# Substitutions in a nanobody designed against CutA

The target is the divalent-cation tolerance protein CutA from Sphingomonadales.

Target sequence: MSGIALVYTVFPNEESAKAAVKSALHDGFAACANIMAPCTSYYEWQGELQETIEVPVLIKTTSARADKLIERIERMHPYEVPAIVSWPVVRAPAAFARWVNEQTDI

Starting nanobody, numbered sequentially along the chain: QVQLQESGGGLVQAGGSLRLSCAASGTVDSIYYTGWYRQAPGKERELVAGITSRGNTNYADSVKSRFTISRDNAKNTVYLQMNSLKPEDTAVYYCAAYLGLPRSPGYWGQGTQVTVSS

All structures and effects on binding described here are computed rather than measured.

## Step 1: Y32R and R103F

Together, Y32R in CDR1 and R103F in CDR3 weaken predicted binding. Neither the starting nanobody nor the variant is placed reliably on the target, so contacts cannot explain the difference. The starting design remains the baseline.

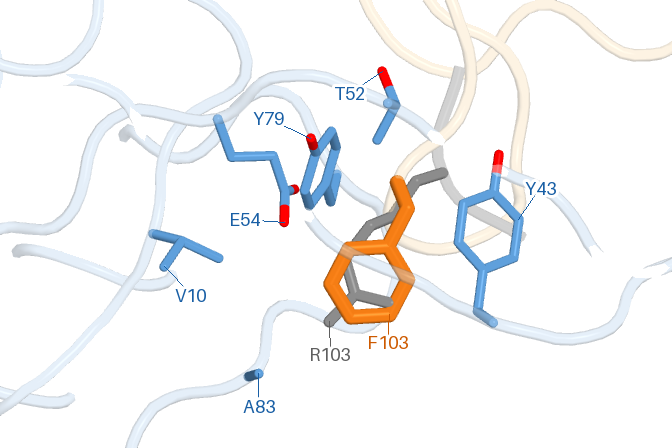
R103F near target Tyr43, Glu54 and Tyr79, with the old side chain gray, the new one orange and target residues blue. Dashes in these pictures mark polar contacts in a single prediction; the text goes by what most predictions agree on, which may be fewer bonds.

## Step 2: Y33H

The binder bearing Y33H is predicted to far outperform the baseline, and replaces it. A well-defined binding mode now emerges, with His33 of CDR1 resting against target Pro78. The smaller ring may fit this loop better, although there is no reliable earlier complex for comparison.

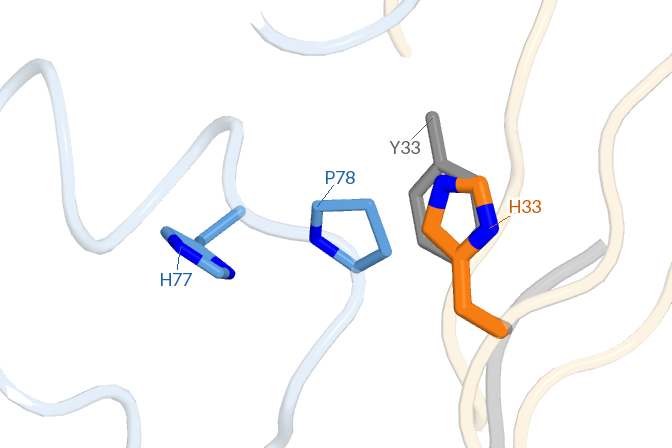
Y33H beside target His77 and Pro78.

## Step 3: Y32N

With Y32N, predicted binding comes out much weaker. Binder Tyr32 lies against the target loop residues Pro78, Tyr79 and Glu80, whereas the asparagine variant has no dependable placement. A short amide probably cannot replace the ring's broad surface. The baseline keeps tyrosine.

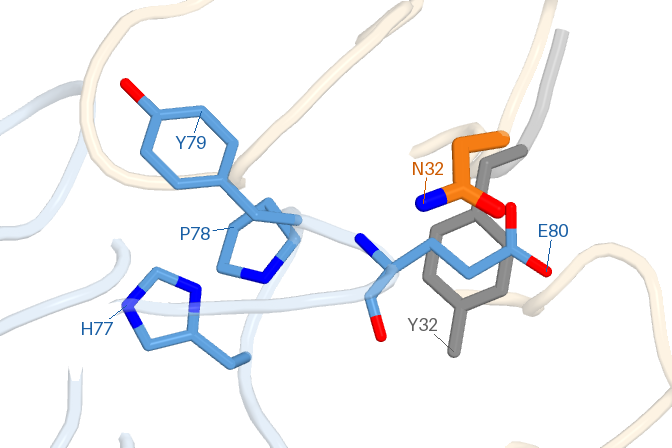
Y32N overlaid on the earlier design's pose, near target Pro78, Tyr79 and Glu80.

## Step 4: L101A

L101A probably brings a large loss in predicted affinity. Leu101 of CDR3 only grazes target Trp45, Glu80 and Val81, yet shortening it leaves the binding mode uncertain. Side-chain reach may matter more than these light contacts suggest. The baseline stands.

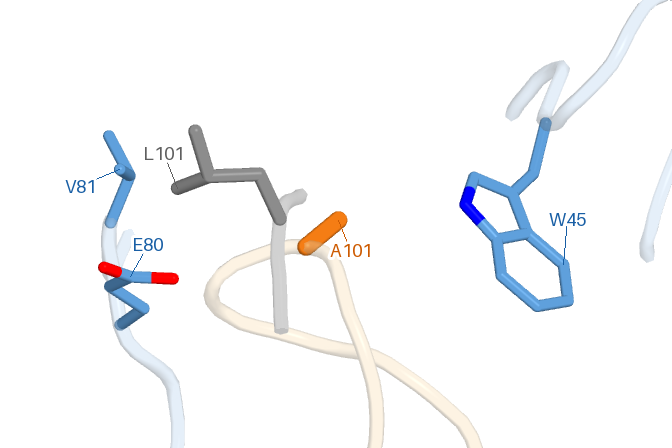
L101A overlaid on the earlier design's pose, near target Trp45, Glu80 and Val81.

## Step 5: L101S and P105K

For L101S with P105K, the prediction is greatly weakened binding. Serine again shortens binder position 101, while lysine replaces a rigid CDR3 proline that brushes target Tyr43. No reliable complex results, and either change could be responsible. Neither is kept.

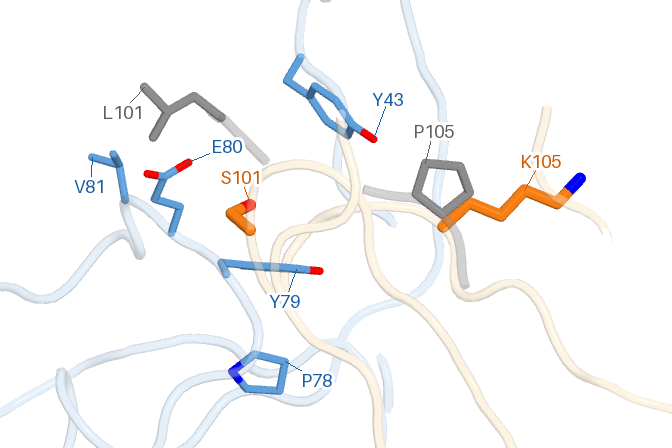
L101S and P105K overlaid on the earlier design's pose, near target Tyr43, Glu80 and Val81.

## Step 6: N56Y and N58T

The effect of N56Y and N58T is to weaken predicted binding sharply. In the baseline's CDR2, Asn56 skims target Arg75 and Asn58 rests on target Met76. With a bulky ring and a branched side chain facing this helix, the binder's position becomes uncertain. The pair is discarded.

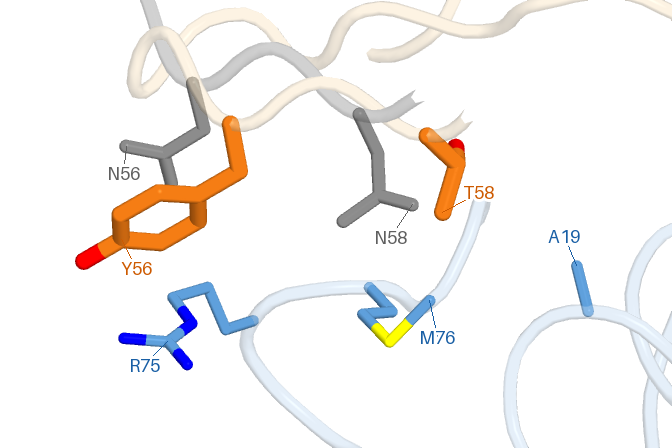
N56Y and N58T near target Ala19, Arg75 and Met76.

## Step 7: N56W and P102V

The binder bearing N56W and P102V falls far below the baseline in predicted binding. Tryptophan adds bulk opposite target Arg75, and valine replaces a CDR3 proline lightly touching target Tyr79 and Val81. Crowding or a looser loop might explain the unresolved binding mode. The baseline is unchanged.

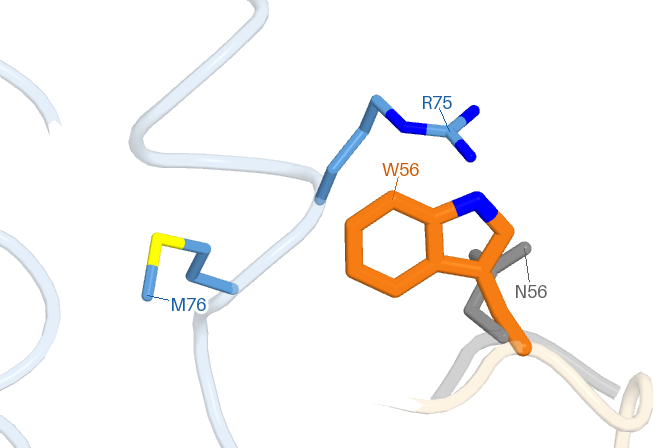
N56W overlaid on the earlier design's pose, near target Arg75 and Met76.

## Step 8: N58Q and G100K

With N58Q and G100K, predicted binding comes out stronger, and both enter the baseline. Binder Gln58 preserves the contact with target Met76. In CDR3, Lys100 lies against target Glu80, which glycine only grazed. Added surface and complementary charge may help, although this step cannot separate the substitutions.

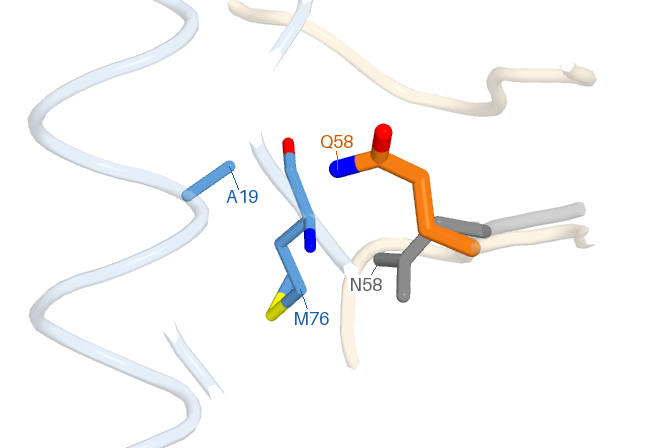
N58Q near target Ala19 and Met76.

## Step 9: Y32L

Y32L likely causes a large drop in predicted affinity and is not retained. Leucine still meets target Tyr79 and Glu80 but misses Pro78. Binder Arg103 gains a backbone hydrogen bond to target Tyr43, while binder Arg54 loses its salt bridge to target Glu80 and framework Leu47 leaves target Ser16. Hydrophobicity alone seems insufficient at position 32.

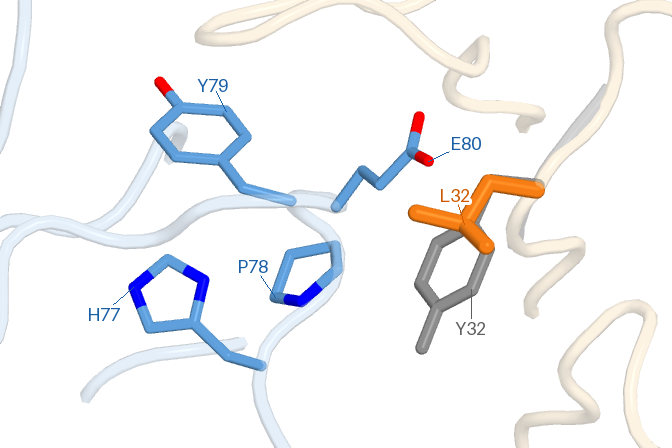
Y32L beside target Pro78, Tyr79 and Glu80.

## Step 10: H33Y and K100G

For the reversions H33Y and K100G, predicted binding is much weakened, so the baseline holds. Tyrosine contacts target Pro78 as histidine does, but glycine gives up most of the contact with target Glu80. Target Ser16 loses binder Leu47 and gains a hydrogen bond from binder Tyr37, suggesting a shift in the framework's position.

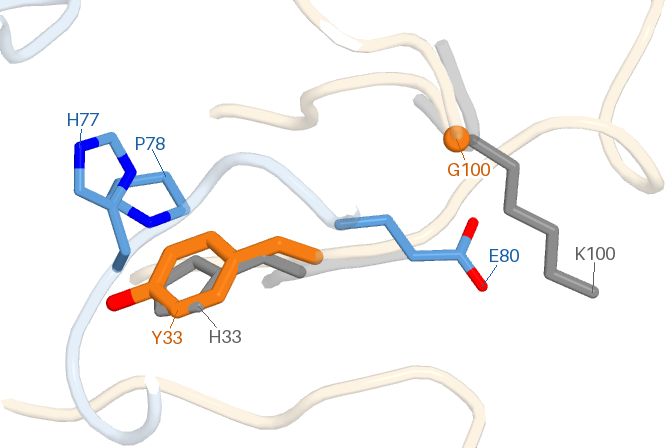
H33Y and K100G near target His77, Pro78 and Glu80.

## Step 11: T52N and L101E

Combining T52N and L101E strengthens predicted binding, and the pair joins the baseline. Glu101 keeps leucine's packing on target Trp45 and adds a hydrogen bond, plausibly to the indole NH. Asn52 of CDR2 just reaches target Arg75, where threonine made no steady contact.

Binder Asn56 also settles against target Arg75, and binder Pro102 packs on target Tyr43 and hydrogen-bonds to it through the backbone. The salt bridge from binder Arg54 to target Glu80 is lost. Neither substitution can be credited alone.

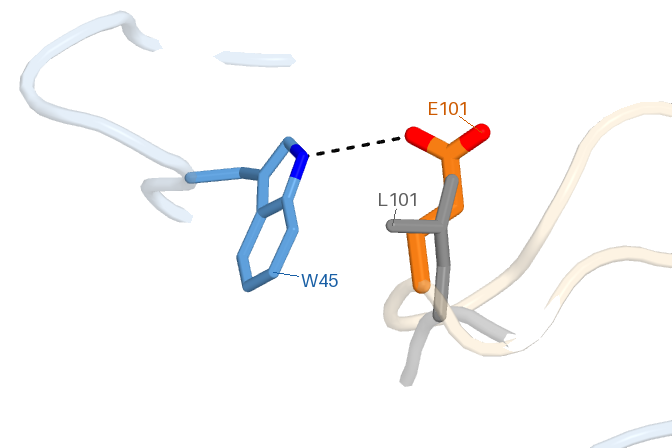
L101E beside target Trp45.

## Step 12: K100G

The binder bearing K100G alone is predicted to underperform the baseline by a wide margin. Removing the side chain that lies against target Glu80 leaves no reliable complex. This isolates the value of lysine in the present background, whether through packing, charge or a less flexible backbone. Lys100 stays.

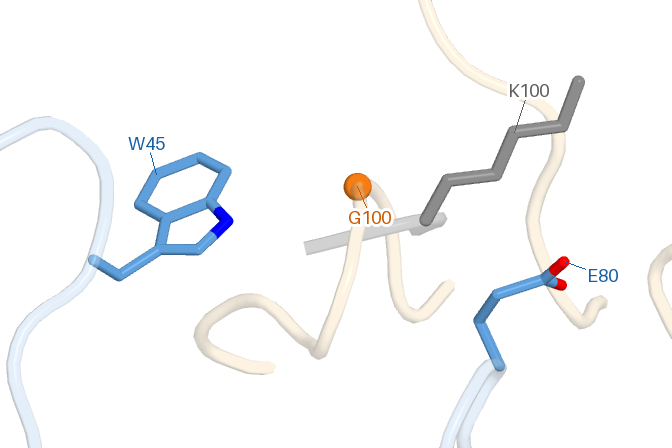
K100G near target Trp45 and Glu80.

## Step 13: Y32S

With Y32S, predicted binding comes out far weaker, and the baseline is retained. Serine hydrogen-bonds to the backbone of target Pro78 and still touches Glu80, but loses tyrosine's packing on Pro78 and Tyr79. Binder Glu101 switches its hydrogen bond from target Trp45 to Tyr43, and binder Leu47 leaves target Glu15. The new bonds apparently do not compensate.

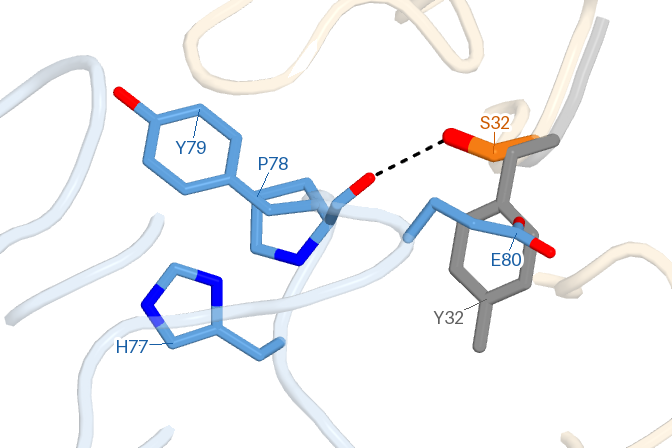
Y32S beside target Pro78, Tyr79 and Glu80.

## Step 14: Y32N and N56R

Y32N with N56R probably entails a large loss in predicted affinity. Binder Arg56 maintains contact with target Arg75, despite their like charges. Asn32, like serine, trades packing on target Pro78 and Tyr79 for a bond to the Pro78 backbone. Binder Glu101 again switches its hydrogen bond to target Tyr43, on which binder Pro102 no longer packs. Neither substitution is kept.

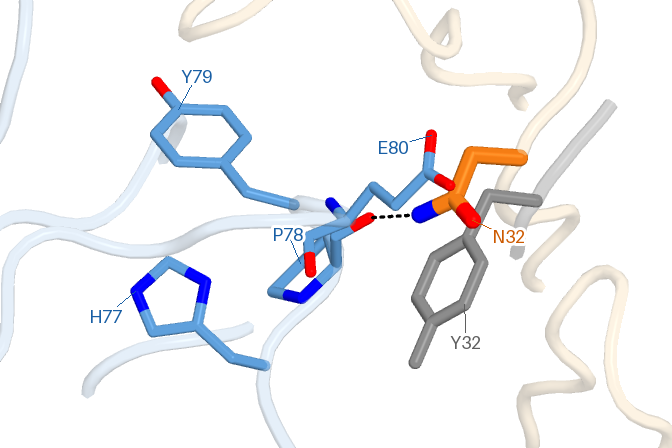
Y32N beside target His77, Pro78, Tyr79 and Glu80.

## Step 15: Y98M

For Y98M in CDR3, the prediction is weakened binding. Methionine preserves packing on target Pro12 and Pro78 but loses the hydrogen bond to target Asn13, suggesting that tyrosine's hydroxyl contributes. Binder Lys100 and Pro102 also lose packing on target Glu80 and Tyr43, respectively, although binder Glu101 gains a hydrogen bond to the latter. The baseline keeps Tyr98.

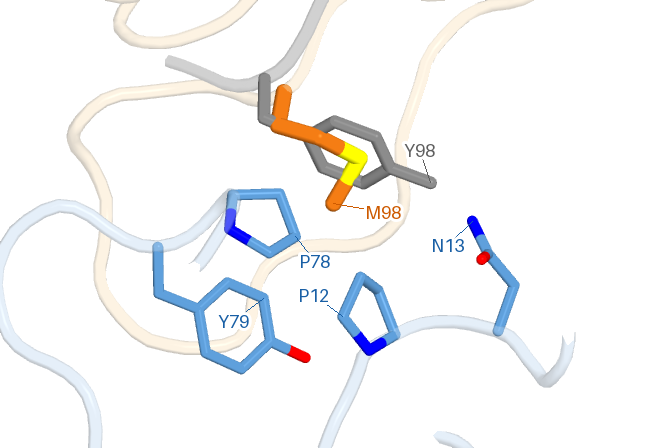
Y98M near target Pro12, Asn13, Pro78 and Tyr79.

## Step 16: Y32N and Q58N

Together, Y32N and Q58N greatly weaken predicted binding and are not adopted. Binder Asn58 still rests on target Met76, and the new asparagines hydrogen-bond to the target backbone, Asn32 at Pro78 and Asn58 at Arg75. Binder Glu101 also engages target Tyr43. However, the ring's packing at position 32 disappears, and binder Leu47, Asn56 and Lys100 leave target Glu15, Arg75 and Glu80, respectively.

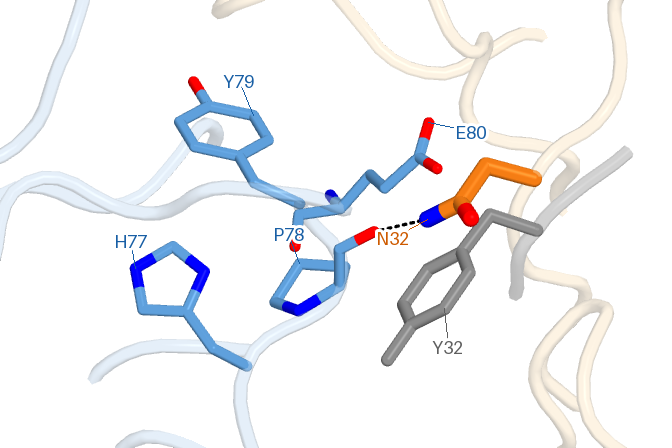
Y32N near target Pro78, Tyr79 and Glu80.

## The final design and the target's preferences

The best design overall carries Y33H, T52N, N58Q, G100K and L101E. It has a confidently modelled interface and far stronger predicted binding than the starting nanobody.

Final sequence: QVQLQESGGGLVQAGGSLRLSCAASGTVDSIYHTGWYRQAPGKERELVAGINSRGNTQYADSVKSRFTISRDNAKNTVYLQMNSLKPEDTAVYYCAAYLKEPRSPGYWGQGTQVTVSS

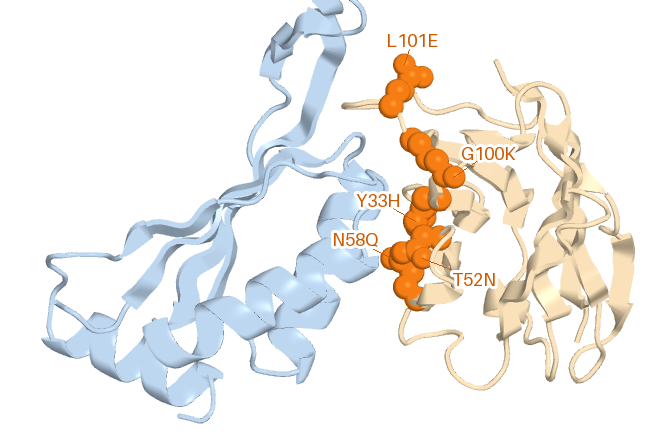
The final complex, with the target pale blue, the binder pale orange and side chains that differ from the start as orange spheres.

The predictions favor close coverage of the target loop from Pro78 to Glu80: binder Tyr32 across it, His33 against Pro78 and Lys100 against Glu80. They also favor side chains that both pack and hydrogen-bond, namely binder Tyr98 at target Pro12 and Asn13, and binder Glu101 at target Trp45, although glutamate was introduced only alongside Asn52. Binder Pro102 meets target Tyr43 and Trp45, while the amides of binder Asn56 and Gln58 lie against target Arg75 and Met76.

Salt bridges join binder Glu44, Arg45 and Arg103 to target Lys18, Glu15 and Glu54, respectively, and framework Tyr37 and Leu47 rest on the helix bearing target Glu15. None of these binder positions was varied alone.

The predictions argue against non-aromatic replacements for binder Tyr32, even those that add a hydrogen bond, and against glycine at 100, short side chains at 101 and methionine at 98. Large side chains at binder position 56 also look unfavorable, though they appear only in paired substitutions.